An arginine on one of the target's loops, followed directly by another arginine and a proline, marks the site in this story. The target is a Pseudomonadota protein annotated as "twin-arginine translocation pathway signal" (the sequence may be just one domain), and its partner is an 84-residue minibinder. Every structure and binding outcome here is a computer prediction, not a measurement.

The target: MVLSRRQFLLQGGAVALSLALPLPSRAAVNGKHASLLAAWQLPTAVYQVGVLSWKNTRLSTPYTIDSAVDLPTRPHGLMHLQGDEYLVIARRPGDWIMRLNIQTGDTARTWQDEDRHLNGHSAVHGDCLFTTETDVLTGQGVLGVRHRETFELLDVWPTQGRDPHEMLVLPGGVLGIDEPFLLVANGGIQTHADMGRTQLNHLPMDSSVVAMHPRTGRVLNQWTLRDSRLSLRHMAVHASGVVGIAMQAHHAVEADQEAAPVLALLDEQGLRPVAESIGVNGYAGDIATTPEGFVISCTKNDSAAQFDLQGKLLNTQQAKAACALASRGGEVWLGHQAGEDKNSFALDNHWLLI

The starting binder: MSLRIFVFESDNVRIVIRIVEDEDDDGDRFLWILIIITVRNGDGSEDIYVWIFVFEIVERNGGDELRLVFFRSFHKRLRRRRRR

Here is the predicted structure of the unmutated complex.
């Protein structure tokens, strides 16, 4: 069999492997029902968050909407708090955090301070809620350190980078760190307003992953990639302790973006890009774990790709507008457009299993 | 991503306008406009005025359309640190 030159360049080794494997139309569900907290945009441009039932049906979409709440702007991060209560965070630049009870539909919104904007993600450790944020005046990445129950700001810790996105709370023994810690992905996009003279036509990026002490904000370690145009965004930790990181390419030349890897792995040996994650137009939208390793959604390539813990490509599948990923018990739920109805709602890039 | 920065300065006023076109997490295109005016007062304090506009760039009818998706404005006064 002869692959086209373009298909080979866009997919790398993935095209050859996928042609040898049976490909299901959906990666996410083998006939099981699941409830998910998800977000979407209606055809009227209104953003909503709500409960979505995933079903294996022959309808144009594999899911139905059980409940929905209107949002003032686009959401991003979703996190379980306790019981029926969930947290929804505005997409960057964000100015609201919302507590949502999925049984009653009750909401309570907390507005962000004027001099920092939210970047869309959060984590809880101990009595603290942490939010990724950007200082509007300096452009520096920070964590908002907040009371877990009231969301009152208690402190602000630098993330030692710009444009922090997702973070994880990791236990001791992961990445050679012997106590629990925060892992933060600095996306590296500079939004700082004090750049000076008008002769600057190109912003530098310095994306990184930083490990931070959850009580003090002290930097415990920091990793970078050699290619500074790769923006580290979303993360998942495998039970082995290996961290998978979805990336987005921001190279000035489009061909370099299209050829860029979109998965990085972080373990005790360091941070490295995954060579077999090229050929998907330089964009991974979300990531989840599988028993073998990781799955990423390649939104600009209408596909999802699975990798083992060493970065070997295991499988690809076509999934139109592939976006949100969640996994549980060896099963994966992948948000995608299952039919041709372009007038339905548009799923957002993240969801949570309930 | 592209960037344009305009700076206007006088003895006591600095105006910075930053215009950035970027893609976010989902591949959506955005235009960020940040305006910062800093006024230095006679007592050494500074007044800082900030406006933030973010537009989503949507392709329609063969051209780009701008939809405002975020707006913020605020004022902050910074005082010069006093020696002890």

What do L3→R/D22→Y/L34→V do to the starting binder? L3 rests against the target's L203, D22 grazes its R92 and H250, and L34 grazes its V136 and T191. The result is a better predicted binder, and all three substitutions stay. In a shifted pose, V34 meets the target's M195, R3 only brushes L200, and Y22 has no stable partner. The binder's D26 gains a salt bridge to R91, while its E23 loses one to K300. No single substitution can take the credit.

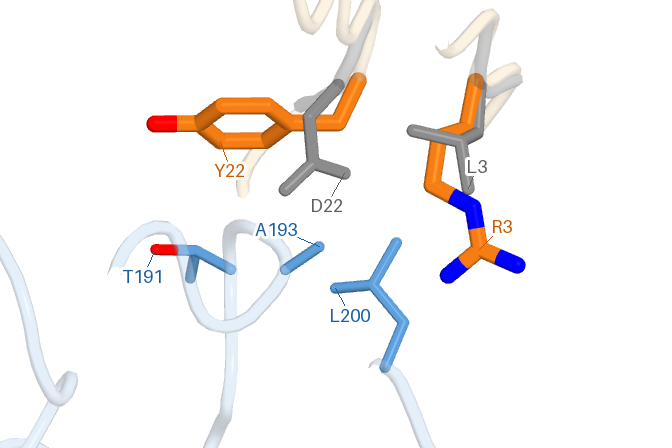
L3→R and D22→Y near the target's T191, A193 and L200, with the old binder overlaid on the new pose (old side chains gray, new ones orange, target residues blue). Throughout, dashed lines are the polar contacts of just the one model drawn; some don't hold up in repeat predictions, and the text doesn't count them.

What about R14→E, reversing a charge on the binder's second strand that has no lasting contact with the target? This step gives a better predicted binder and is kept. E14 forms a salt bridge with the target's R197, so an attraction has probably replaced a charge that had nothing to offer there.

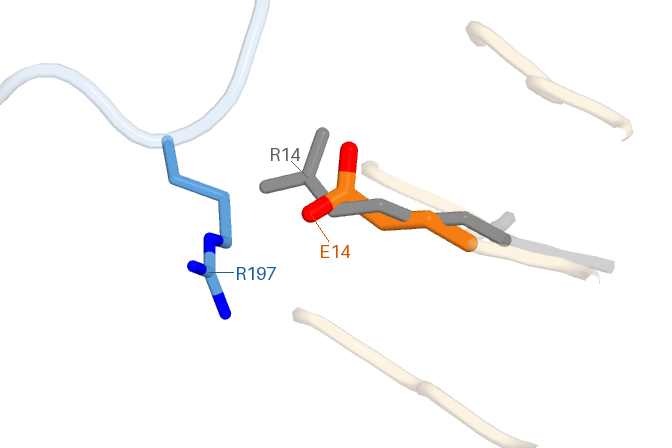
R14→E beside the target's R197.

How does D25→V fare? This binder loop residue makes a salt bridge with the target's R233 and a backbone hydrogen bond to K300. The variant is a poorer predicted binder and is dropped. Valine keeps the backbone bond and lies against H250 and Y283, but that apparently cannot repay the lost charge pair.

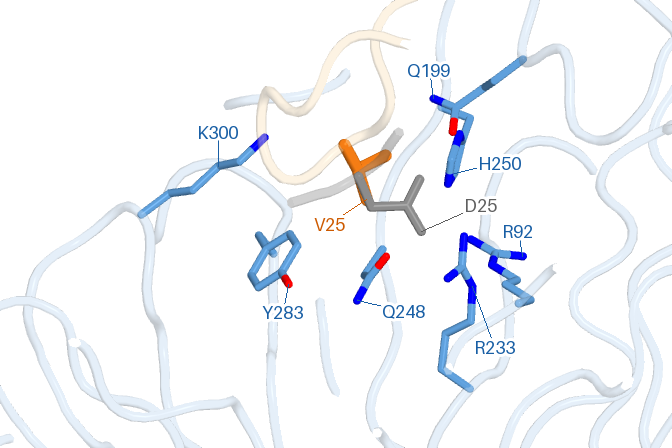
D25→V among the target's R233, H250, Y283 and K300.

What happens with R18→T, where the arginine hydrogen-bonds to the target's backbone at D194 and T198 and leans on L200? Predicted binding is about the same, and R18 stays. The shorter threonine makes no consistent contact, suggesting that the arginine's interactions are worth little in this pose.

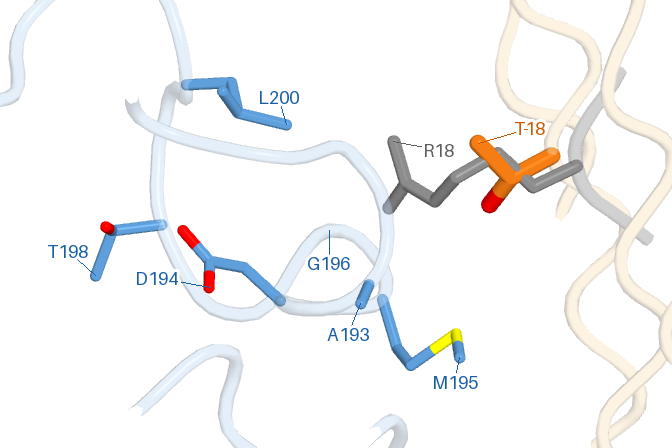
R18→T near the target's D194, T198 and L200.

Does I52→L matter, on the binder's fourth strand where isoleucine touches the target's V136? It makes a better predicted binder, which becomes the best design so far. Leucine touches the same valine, but the pose moves. The binder's I5 reaches M195, Y22 hydrogen-bonds to R92 and D25 to Q248, while D26 gives up R91 and Y283. Leucine's different branching may let the sheet settle differently, though the local contact does not explain the gain.

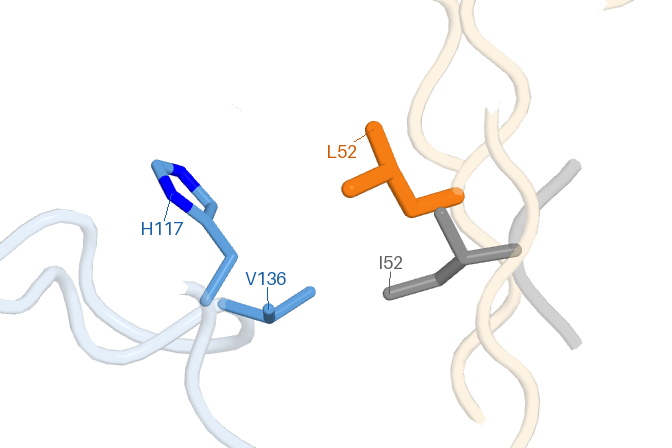
I52→L beside the target's H117 and V136.

How does R72→K compare? On the binder's fifth strand, R72 hydrogen-bonds to the backbone of the target's D113 and lies along E114. Lysine yields a poorer predicted binder and is discarded. It bonds to the E114 backbone instead, and the binder's I5–M195 and Y22–R92 contacts disappear. The charge is unchanged, so arginine's broad, flat tip may be what suits this loop.

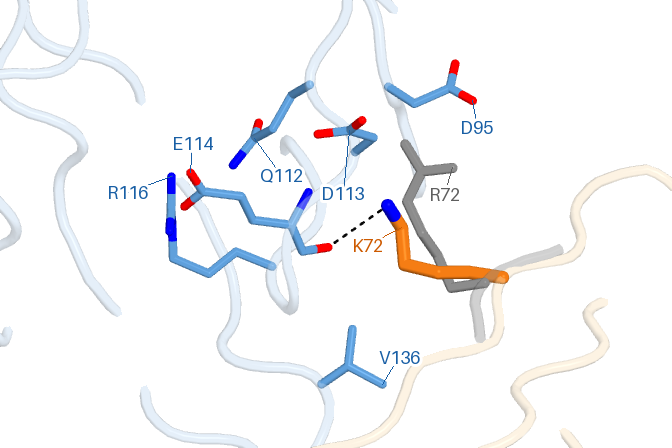
R72→K near the target's D113 and E114.

And L52→T/R72→K, replacing both the leucine on the target's V136 and the arginine along D113 and E114? Together they make a far poorer predicted binder, and neither is kept. The pose changes, T52 moves to the target's H117, and K72 pairs with D95. Since lysine alone costs less, the extra damage likely comes from putting a small polar residue where leucine covers a hydrophobic one.

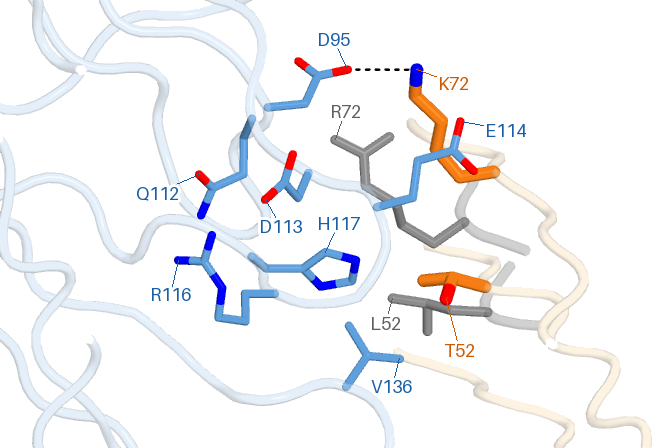
L52→T and R72→K with the target's D95, E114, H117 and V136.

What follows from I5→E/W32→F/V50→E? The binder's I5 touches the target's M195, W32 touches P93 and H117, and V50 touches L137. This variant is a far poorer predicted binder and is set aside. It cannot be placed reliably on the target, so its contacts are unknown. Glutamates facing hydrophobic partners are a plausible cause, but the smaller aromatic ring could contribute too.

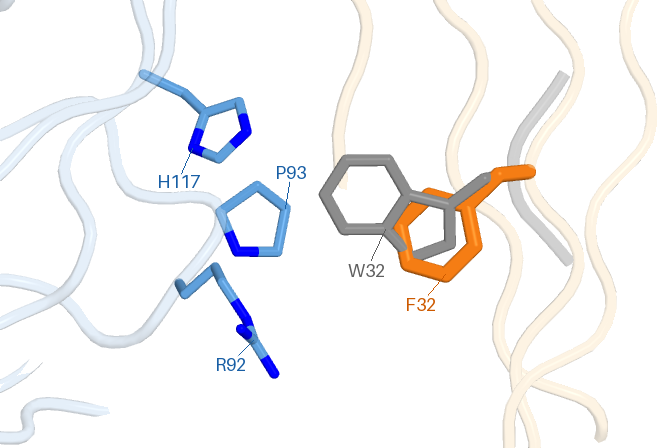
W32→F near the target's R92, P93 and H117, with the variant overlaid on the earlier pose.

Where does E14→K/D24→W lead, given that the binder's E14 pairs with the target's R197 and D24 with R91? It leads to a much poorer predicted binder, which is not carried forward. K14 finds no partner, and W24 lies against R92, I189 and T191 in an altered pose. Both salt bridges are gone, and the tryptophan's added surface seems not to compensate, although the two effects cannot be separated.

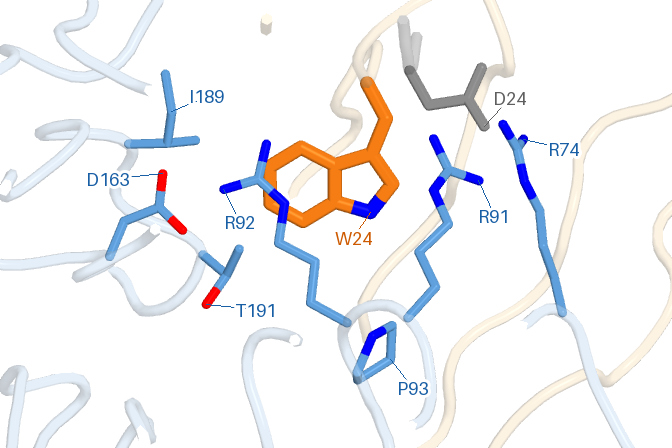
D24→W among the target's R91, R92, I189 and T191.

What does R4→E/R18→T bring? The binder's R4 has no regular target contact, and R18 by now only skims D194. The pair produces a better predicted binder, and both are retained. As the pose shifts, T18 nestles against the target's H192 and hydrogen-bonds to the A193 backbone. The binder's E23 regains K300, and D24 trades R91 for R92. E4 makes no steady contact, but may make the binder's overall charge more agreeable to this arginine-rich site. Threonine alone made no clear difference in an earlier background, so the credit remains unassigned.

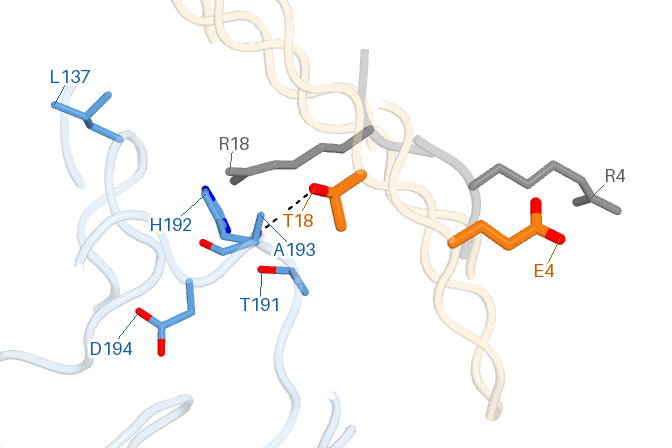
R4→E and R18→T, with the target's T191, H192, A193 and D194.

Does I5→V, trimming the binder side chain that rests on the target's A193, change anything? It is neither a better nor a poorer predicted binder, and isoleucine remains. V5 touches T198 instead. The binder's E9 gains a salt bridge to R197 while V20, I36 and L52 lose contacts, changes that may roughly cancel.

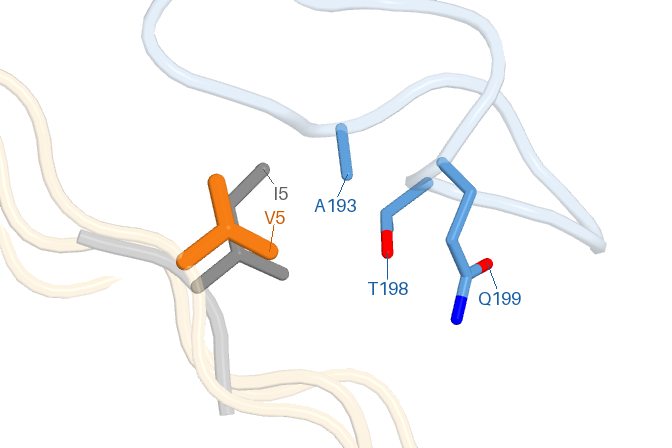
I5→V near the target's A193, T198 and Q199.

What comes of F70→Q, where the binder's ring spans the target's P93, G94, D95 and H117? Out comes a far poorer predicted binder, so F70 stays. Glutamine touches P93 and hydrogen-bonds to its backbone but leaves the rest of the patch. A flexible amide is probably a weak substitute for a broad nonpolar face.

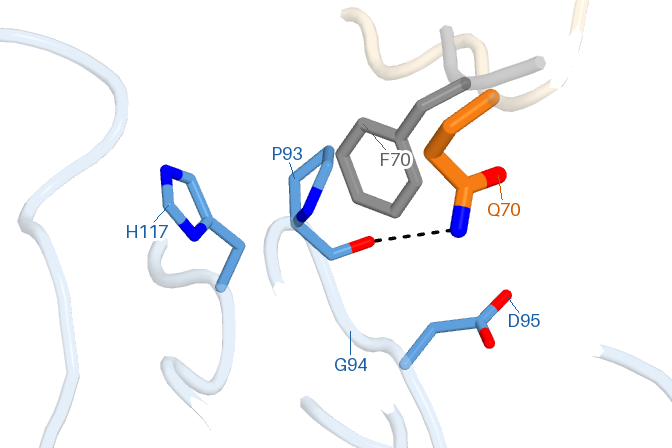
F70→Q against the target's P93, G94, D95 and H117.

How about R3→Q/V34→T/V50→F? The binder's R3 hydrogen-bonds to the backbone of the target's H192, V34 touches that histidine, and V50 sits on V136 and L137. The combination is a much poorer predicted binder and is abandoned. In a new pose, Q3 bonds to the T198 and L200 backbone, T34 loses contact, and F50 keeps valine's partners. The binder's T18 also lets go of H192 and A193, so a loosened hold on that loop may be responsible, whichever substitution causes it.

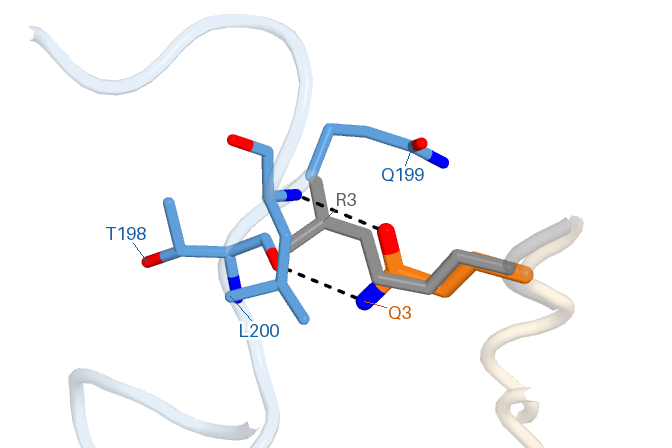
R3→Q near the target's T198, Q199 and L200, with the old binder overlaid on the new pose.

What does F70→H do, putting a different ring where phenylalanine covers the target's P93, G94, D95 and H117? It gives a poorer predicted binder and is not adopted, though it costs less than glutamine. Histidine holds only P93. A ring may help, but a larger, less polar one seems to fit best.

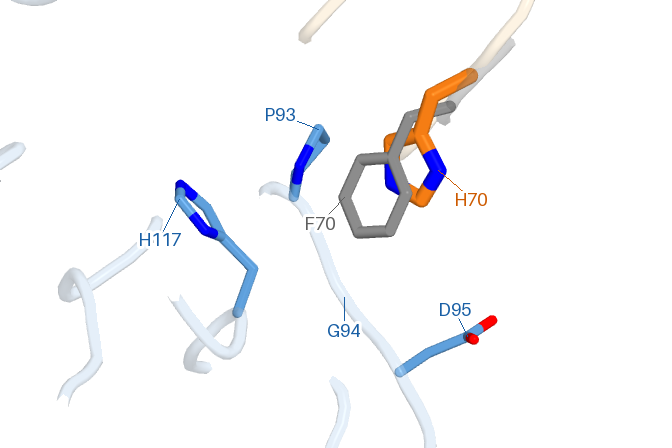
F70→H against the target's P93, G94, D95 and H117.

What is the effect of D24→N/D28→Y? The binder's D24 forms salt bridges with the target's R92 and R233, and D28 with its R74 and R91. The variant is a far poorer predicted binder, has no dependable pose, and is dropped. Removing two negative charges from among these arginines is the likely reason, though tyrosine's bulk may also interfere.

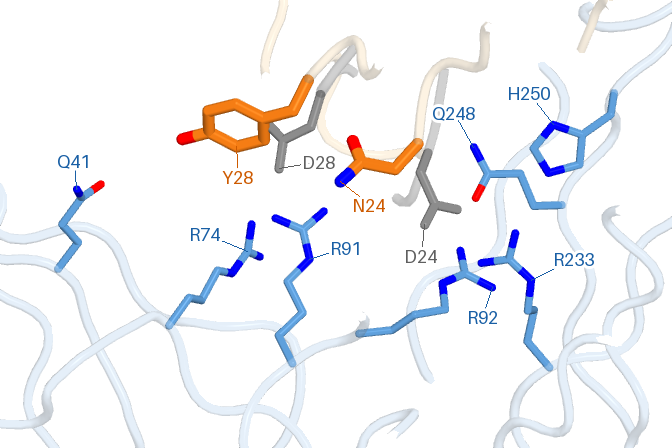
D24→N and D28→Y near the target's R74, R91, R92 and R233, with the variant overlaid on the earlier pose.

The best design overall carries L3→R/R4→E/R14→E/R18→T/D22→Y/L34→V/I52→L. It is a far better predicted binder than the start, and its interface is modelled with confidence.

Its sequence: MSREIFVFESDNVEIVITIVEYEDDDGDRFLWIVIIITVRNGDGSEDIYVWLFVFEIVERNGGDELRLVFFRSFHKRLRRRRRR

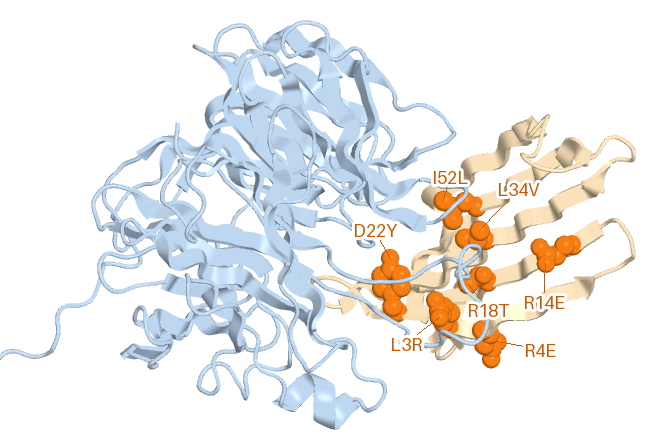
The whole final complex, with the target pale blue, the binder pale orange, and side chains that differ from the start as orange spheres.

So what does this target want? The predictions favor acidic side chains at binder positions 24, 25 and 28, facing the target's R74, R91, R92 and R233, with the binder's E23 reaching K300. Position 25 is the clearest case, since the others changed only in combination or not at all. Glutamate at 14 is also favored, although its salt bridge to R197 is absent from the final model.

Beside that charged region, the predictions favor a nonpolar sheet face: the binder's F70 and W32 over the target's P93 and H117, and its V50 and L52 on the V136–L137 patch. Arginine is preferred to lysine at 72, near the target's D95 and E114. The binder's R3, T18 and V34 hold the loop around H192, while position 5 accepts isoleucine or valine. The changes to avoid are those that strip the acidic cluster of its charge or make the nonpolar face polar, even when they offer a new contact in return.